A minibinder for a helical face of A7UA95

A tryptophan stands out on one helix of our target, the protein with UniProt accession A7UA95. Phenylalanines and isoleucines surround it, and a neighboring helix adds both hydrophobic and acidic side chains.

The target sequence is: ASLSLLSISDLVPDLQFIFFWMSNAIEILYFIQQKSPAYMQTIELMDDKAGSKESLLSATISANEEAMTILEEVIMYTFQQCVYYITKTLYVVLPGLLDCNPFGTEPSSEQCRRAAGVCVCAVCVMPEAVRRVVSVFQTTSDLLQQYQVHSEIQSQMFAYLFFFTNVSLFNQLIDKGPARGWFQRSRVLQIQASVKILLDWAKGAGHNHLAQKFFAKFCSTVTILASPPQQLSQMSWKALCAEHPSLKPVQLHRILTQYQLMAELGPLPIWQPSSEDEAYIYRTVDLLESFENH

The starting binder, 81 residues long, is: SKVRITIEVEGPPEVAEILAEVIRFLAEEAGAEEVEVRVEDGRVTITITGLSEEMAKYLLELIKRLAEKYGVKVTYEIEEL

Predicted starting complex, target first:
């Protein structure tokens, strides 16, 4: 079946079963880990004149280690399956962030008046495209809480989801942005506002530090593109690299090239790469990011 | 609707028996009404009764993945109750 129309709500039943199995495997693993020292201590206190104590202890250690290895594989497999389904959905919905307008989507006159009266009148309207992305993150959060998944595994899952979001949006912007008009200033400001809605969700959900770390490249890109020309034209190459360490030289060079075209600026001497970076600004192999996790 | 799954595991006995024990723990935590493990002539047979069809399918997919990784052959039958 095609995944092009897939929503996260269609996957919730499958995700519920996968999270259920993952949580059970985690619980059994912790039980074995907590009980193993006590059981080993009991064996060591046994009085065994036939010498079978050492054989029993060795066999018990081996069986526990093999059981824990299998459970760790179950946890890893179920984690990968969750990530697979969630990122398939994210891959489909993320491009909409680049095309939506959080400022200019005007509801009917009645909807505008109601929005103004219910204390949301001063903020961006959440476009359907942004709502779909946030729904993926929110549904994931809800499932992790429902099954009481250990906080380390929750952090790993959201770290990967922000990483995936970063790579997907960055690669699409760089690759398709010129043809799609995504580098025009009004569009960039709309993208920045849409990204802020997702970042506000991450902050409210307690994942701000993960978003800051794993979503940095796309956010830096948008920050540069959204900068006023008077401000950006006074920042040297070295200053930009220092402010945006997540960007590789080839990436920063491409972003500045697109900015110059959009702002109708000629080449600027202060944007000349440092001598160290000059060899790297044309390494096209480094332009797009890999979805492989390091 | 509830089902009965009969799973046969063929492979190195120490791996097959540990895998069967893990499967039994998972089935019991998932709410299986009965889990039976038999070891005969180097084969391990696991019968799990009382899981929903949907839970049984996810368990079987997990078991197939584990069997492939650990080099044991798994065959199974599903029977509606």
């Amino acid at each position: 079946a095609s995944l092009s129309l897939l929503s996260i709500s269609d996957l919730v039943p499958d995700l519920q079963f996968i999270f259920f199995w993952m949580s059970n495997a985690i619980e059994i693993l912790y039980f074995i880990q907590q009980k193993s020292p006590a059981y080993m201590q009991t064996i060591e206190l046994m009085d065994d004149k036939a010498g079978s104590k050492e054989s029993l202890l060795s066999a018990t250690i081996s069986a526990n280690e093999e059981a824990m290895t299998i459970l760790e594989e179950v946890i890893m497999y179920t984690f990968q399956q969750c990530v697979y389904y969630i990122t398939k959905t994210l891959y489909v919905v993320l491009p909409g962030l680049l095309d939506c307008n959080p400022f200019g989507t005007e509801p009917s006159s009645e909807q505008c008046r109601r929005a103004a009266g219910v204390c949301v009148c001063a903020v961006c309207v959440m476009p359907e495209a942004v709502r779909r992305v946030v729904s993926v993150f929110q549904t994931t959060s809800d499932l992790l809480q429902q099954y009481q998944v250990h906080s380390e595994i929750q952090s790993q899952m959201f770290a990967y989801l922000f990483f995936f979001t970063n790579v997907s949006l960055f690669n699409q912007l760089i690759d398709k942005g010129p043809a799609r008009g995504w580098f025009q200033r009004s569009r960039v400001l709309q993208i920045q506002a849409s990204v802020k809605i997702l970042l506000d969700w991450a902050k409210g959900a307690g994942h701000n530090h993960l978003a800051q770390k794993f979503f940095a490249k796309f956010c830096s890109t948008v920050t540069i593109l959204a900068s006023p020309p008077q401000q950006l034209s006074q920042m040297s190459w070295k200053a930009l690299c220092a402010e945006h360490p997540s960007l590789k030289p080839v990436q920063l060079h491409r972003i500045l090239t697109q900015y110059q075209l959009m702002a109708e600026l000629g080449p600027l001497p202060i944007w000349q790469p440092s001598s160290e970076d000059e060899a790297y600004i044309y390494r096209t192999v480094d332009l797009l990011e890999s979805f492989e996790n390091h | 609707s509830k089902v009965r799954i009969t799973i046969e595991v063929e492979g190195p006995p120490e791996v097959a028996e540990i895998l069967a024990e893990v499967i039994r723990f998972l089935a019991e935590e998932a709410g299986a009404e009965e889990v039976e493990v038999r070891v005969e002539d180097g084969r391990v047979t696991i019968t799990i009764t009382g899981l929903s069809e949907e839970m049984a399918k996810y368990l079987l997919e997990l078991i197939k993945r584990l069997a492939e990784k650990y080099g044991v052959k798994v065959t199974y039958e599903i029977e509606e109750l």

Nothing here has been measured, so every structure and every effect on binding is a computed prediction. Each round mutates the current lead, the best design so far. At first that is the starting binder, which has no reliable placement on the target.

Round 1. F25->W and A30->M enlarge two side chains on the binder's first helix, where no contacts can yet be assigned. The predicted change in binding is none: the variant fares as poorly as the start. It still has no settled position, and neither mutation is kept.

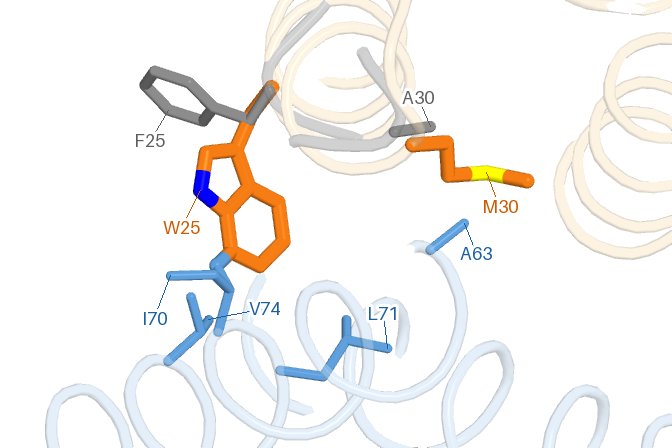
F25->W and A30->M near target A63, I70, L71 and V74, with the old binder laid onto the new pose, old side chains gray, new ones orange and target residues blue. The close-ups each come from a single predicted structure, whose polar contacts are dashed; some don't hold up in repeat predictions, and the text doesn't count them.

Round 2. F25->W is now paired with E29->Y, one helical turn away, again with no known contacts to lose. Compared with the current lead, the pair produces equally poor predicted binding. No dependable interface emerges to interpret, so the starting sequence stays.

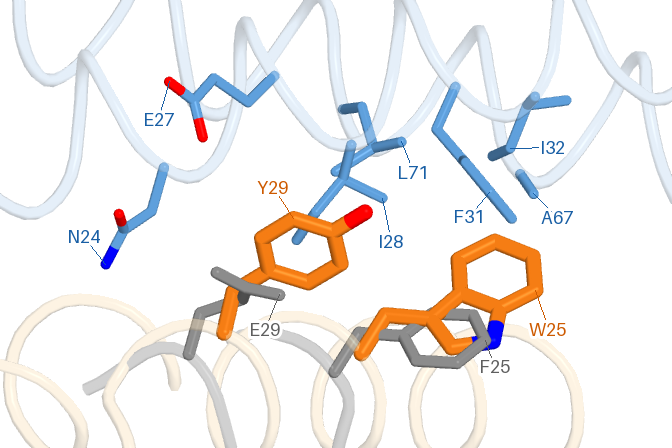
E29->Y and F25->W with target N24, E27, I28, F31, I32, A67 and L71.

Round 3. E61->M swaps an acid for a flexible hydrophobic side chain on the second helix of the still unplaced binder. Predicted affinity goes up, and this becomes the current lead. The binder now adopts a defined pose, with both helices against the target. M61 itself only grazes target Y77, so its contacts do not explain the gain.

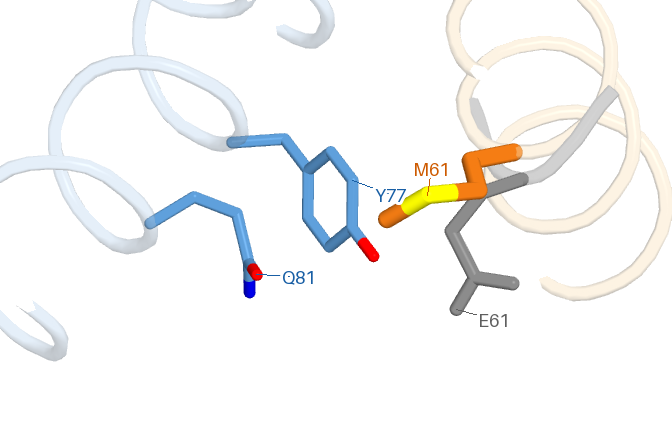
E61->M with target Y77 and Q81.

Round 4. V22->I and F25->W come with the reversion M61->E. In the lead, binder V22 nestles among target A67, I70 and L71, F25 rests on target I28, and M61 brushes target Y77. The modelled association seems to deteriorate, and the lead stands. The pose becomes uncertain again. Isoleucine may crowd the space that valine fills, but its effect cannot be separated from the other mutations.

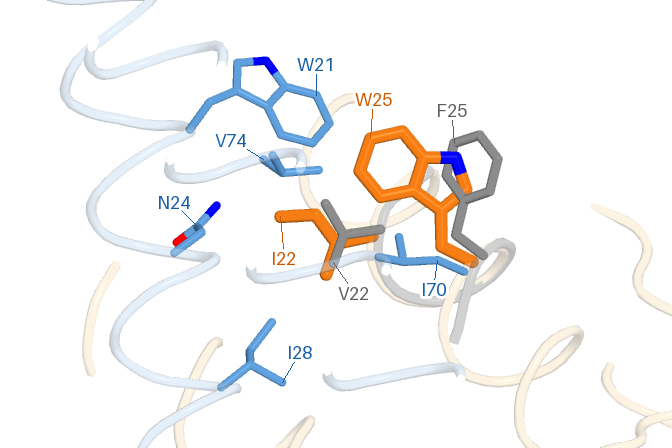
V22->I and F25->W near target W21, N24, I28, I70 and V74, with the old binder laid onto the new pose.

Round 5. L59->Y replaces a binder leucine that lies against target W21. Relative to the current lead, predicted binding is weaker, and the leucine stays. The variant cannot be placed with confidence. A rigid ring with a polar tip is probably hard to fit where leucine meets the indole.

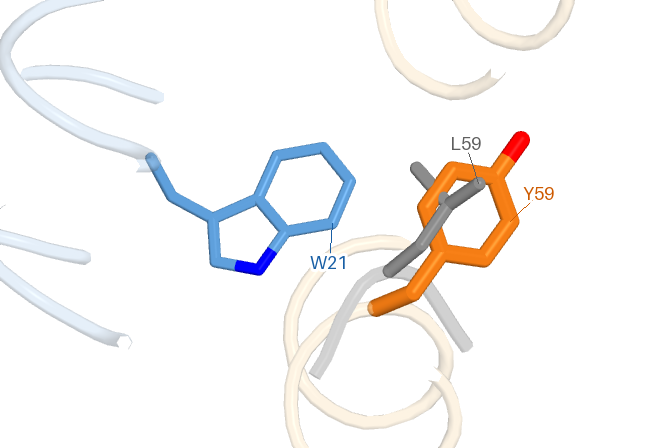
L59->Y with target W21.

Round 6. F25->W and M61->E return, this time with M55->L. Binder F25 touches target I28, M61 skims Y77, and M55 sits in the target's aromatic cluster of F17, F20 and W21. Owing to these mutations, the complex is predicted to strengthen, and all three are carried forward. W25 keeps target I28 and reaches I32 and A67, L55 occupies the same cluster, and E61 remains marginal. Elsewhere, binder L51 meets target W21, while binder Y58 gains T78 but gives up F17 and a hydrogen bond to D14. The broader ring and the less flexible leucine may both help, though neither is isolated, and W25 brought no gain in its earlier combinations. Evidently the pose does not require M61.

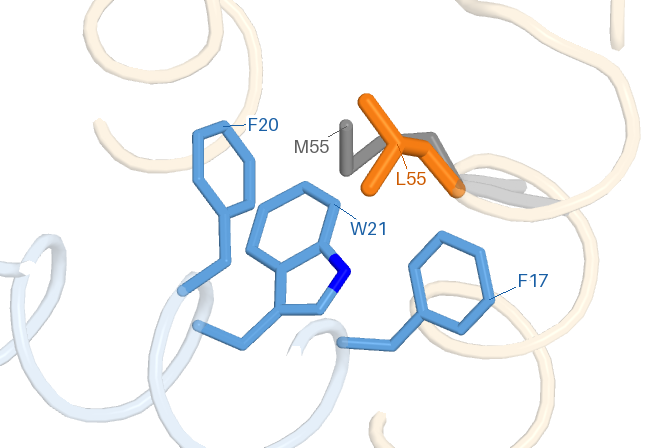
M55->L with target F17, F20 and W21.

Round 7. E29->R reverses the charge of a binder residue lying on target N24 and I28, and L55->M restores methionine beside target F17, F20 and W21. The predicted change in binding is probably a decrease, so the lead is unchanged. R29 adds a hydrogen bond to target N24 and contact with E27, which looks favorable. However, M55 misses F17 and binder L51 leaves W21, although binder Y58 picks up F17. Poorer packing in the aromatic cluster may outweigh whatever the arginine offers.

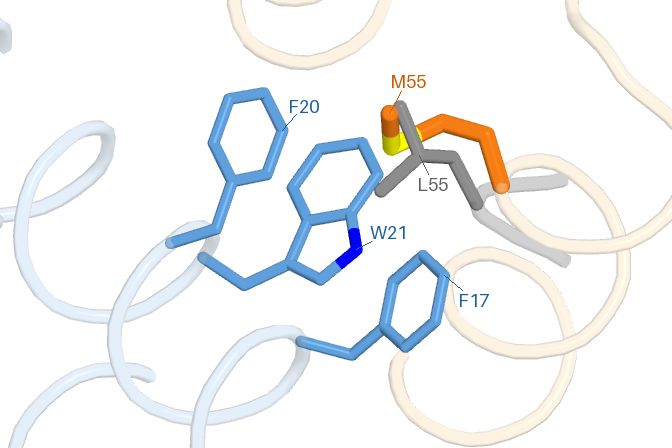
L55->M with target F17, F20 and W21.

Round 8. I18->L accompanies L55->M. Binder I18 leans on target E66 and A67, while L55 fills the aromatic cluster. Compared with the current lead, the pair produces far looser predicted binding and is dropped. No reliable pose remains. Since M55 allows a defined pose in rounds 3 and 7, I suspect the altered branching at position 18, although that mutation is not tested alone.

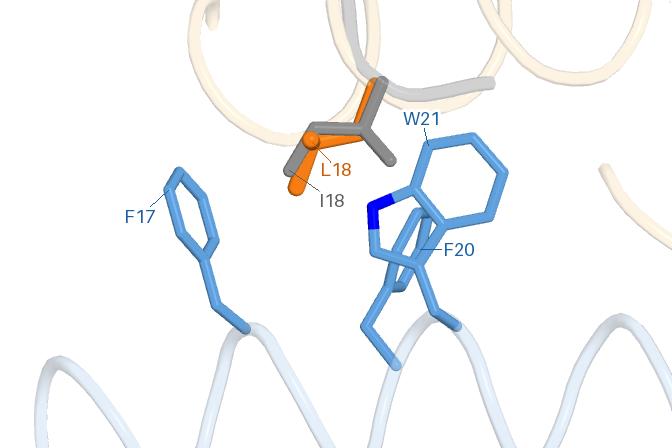
I18->L near target F17, F20 and W21, with the old binder laid onto the new pose.

Round 9. E17->D shortens an acid on the binder's first helix that makes no consistent contact with the target. Predicted affinity stays about the same, and the lead keeps E17. The aspartate finds no steady partner either, which likely explains the indifference. Binder I18 and L19 pick up target I70 without evident benefit.

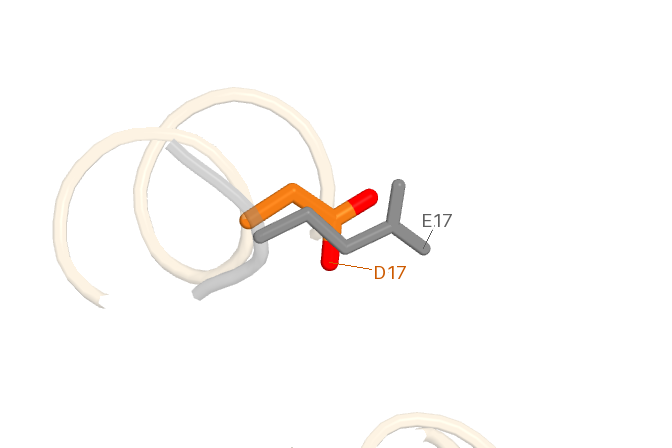
E17->D, with no target residue near enough to draw.

Round 10. L62->I and R65->Y alter the binder's second helix. L62 spans target W21, V74 and Y77, and R65 lies along Y77. The modelled association improves greatly, and both mutations enter the lead. I62 retains the leucine's partners and adds target T78, while Y65 packs against Y77 and E73 and hydrogen-bonds to the latter. Binder I18 and L19 settle on target I70, and L26 gains a backbone hydrogen bond to target N24. In exchange, binder Y58 leaves W21 and T78, and binder L66 leaves E73. Isoleucine plausibly fits better between the target helices, and tyrosine offers both a ring for Y77 and a donor for the acid, but the credit belongs to the pair.

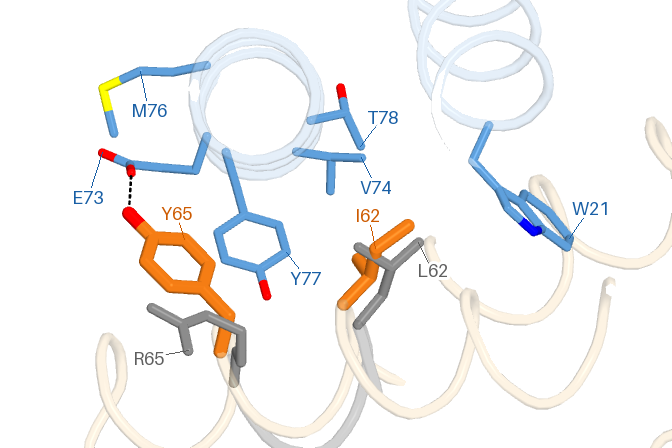
L62->I and R65->Y with target W21, E73, V74, M76, Y77 and T78.

Round 11. L55->M, I62->F and Y65->R are made together. In the lead, L55 fills the aromatic cluster and has a backbone hydrogen bond to target W21, I62 touches target W21, V74, Y77 and T78, and Y65 engages target E73 and Y77. Against the current lead, predicted binding is far weaker, and nothing is kept. The binder loses its defined position. Phenylalanine may be too bulky at 62, and arginine lacks the tyrosine's ring, but the blame cannot be apportioned.

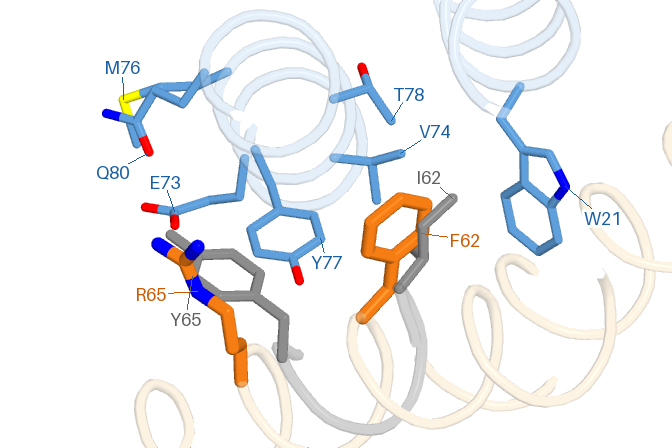
I62->F and Y65->R with target W21, E73, V74, M76, Y77, T78 and Q80.

Round 12. L55->F puts a ring where leucine meets the aromatic cluster, while I62->L and Y65->R restore the original binder residues beside target Y77. The complex is predicted to weaken sharply, and the lead stands. There is no trustworthy pose to inspect. L62 and R65 support one in round 6, so the phenylalanine probably adds a cost beyond that of undoing round 10.

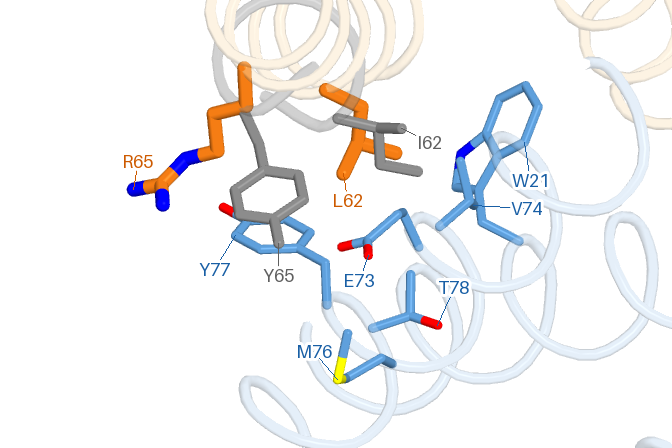
I62->L and Y65->R with target W21, E73, V74, M76, Y77 and T78.

Round 13. L55->M, I62->L and Y65->L change the same binder positions, which face the aromatic cluster and the target stretch from E73 to T78. The predicted change in binding is a large decrease, and the variant is set aside. Its placement is uncertain even though all three side chains are hydrophobic, which suggests that shape matters too. Leucine at 65 also cannot supply tyrosine's hydrogen bond to E73, though that is only one possible cause.

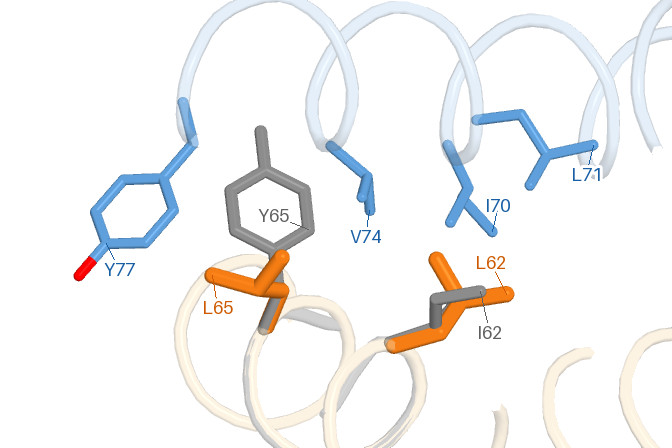
I62->L and Y65->L near target I70, L71, V74 and Y77, with the old binder laid onto the new pose.

Round 14. L55->F is now made alone, replacing the leucine that contacts target F17, F20 and W21. Compared with the current lead, it produces far looser predicted binding, so L55 stays. This time the pose survives. F55 keeps F17, F20 and the backbone hydrogen bond, but no longer packs against W21, which binder Y58 now touches. The hydrogen bonds from binder L26 to target N24 and from Y58 to target D14 disappear, and relief of the close approach between binder E29 and target E27 does not compensate. I infer that the larger ring shifts how the whole binder sits.

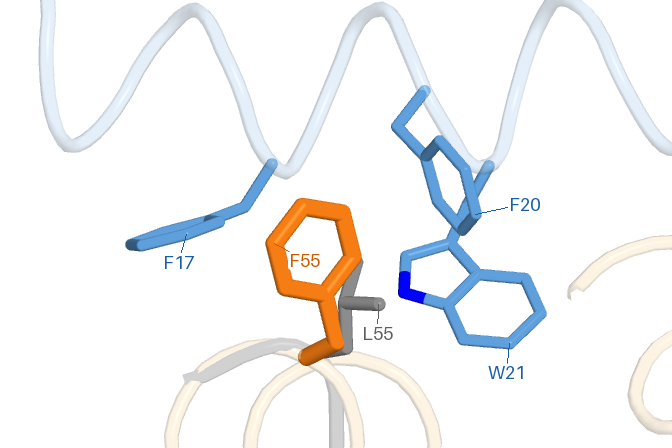
L55->F with target F17, F20 and W21.

Round 15. L26->T changes a binder leucine that lies against target W21, A25 and I28 and makes the backbone hydrogen bond to N24. Predicted affinity goes down steeply, and the leucine is retained. No convincing pose is found. Threonine is shorter, more polar and less comfortable in a helix, so it probably leaves this hydrophobic patch poorly covered.

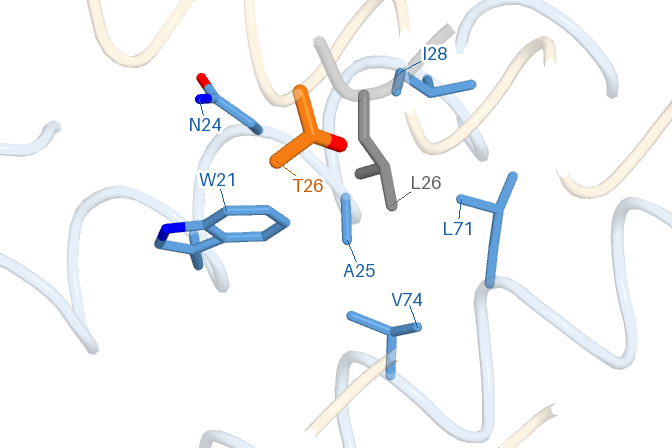
L26->T with target W21, N24, A25, I28, L71 and V74.

The best design overall is the lead from round 10, which carries F25->W, M55->L, L62->I and R65->Y. It has a confidently modelled interface and is predicted to bind far better than the start.

Its sequence is: SKVRITIEVEGPPEVAEILAEVIRWLAEEAGAEEVEVRVEDGRVTITITGLSEELAKYLLEIIKYLAEKYGVKVTYEIEEL

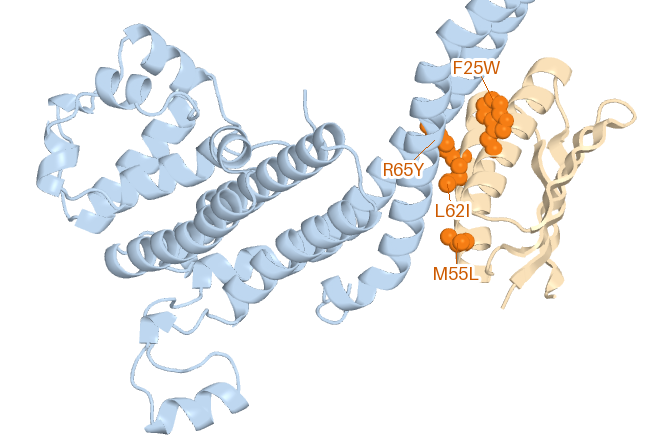
The final complex, with the target pale blue, the binder pale orange and side chains that differ from the start as orange spheres.

The predictions favor a binder that surrounds target W21 with aliphatic side chains, here L26, L51, L55, L59 and I62. The leucines at 26, 55 and 59 have the clearest support, because a single replacement at each lowers predicted binding. On the binder's first helix, I18, L19 and V22 cover the patch around target A67 and I70, and the broad ring of W25 reaches I28 and I32. On the second, tyrosines suit places where a target ring lies beside an acid: Y58 at F17 and D14, and Y65 at Y77 and E73. Binder K69 adds a salt bridge to E73, whereas positions 17 and 61 hardly engage the target. The support for W25, I62 and Y65 comes only from combined mutations.

The substitutions to avoid, on these predictions, are aromatic rings at binder positions 55 and 59 and a small polar residue at 26. Less certainly, they also disfavor methionine at 55, leucine at 18, isoleucine at 22 and replacing the pair I62 and Y65. Above all, they favor hydrophobic side chains that fit closely around the target's tryptophan over ones that simply add bulk.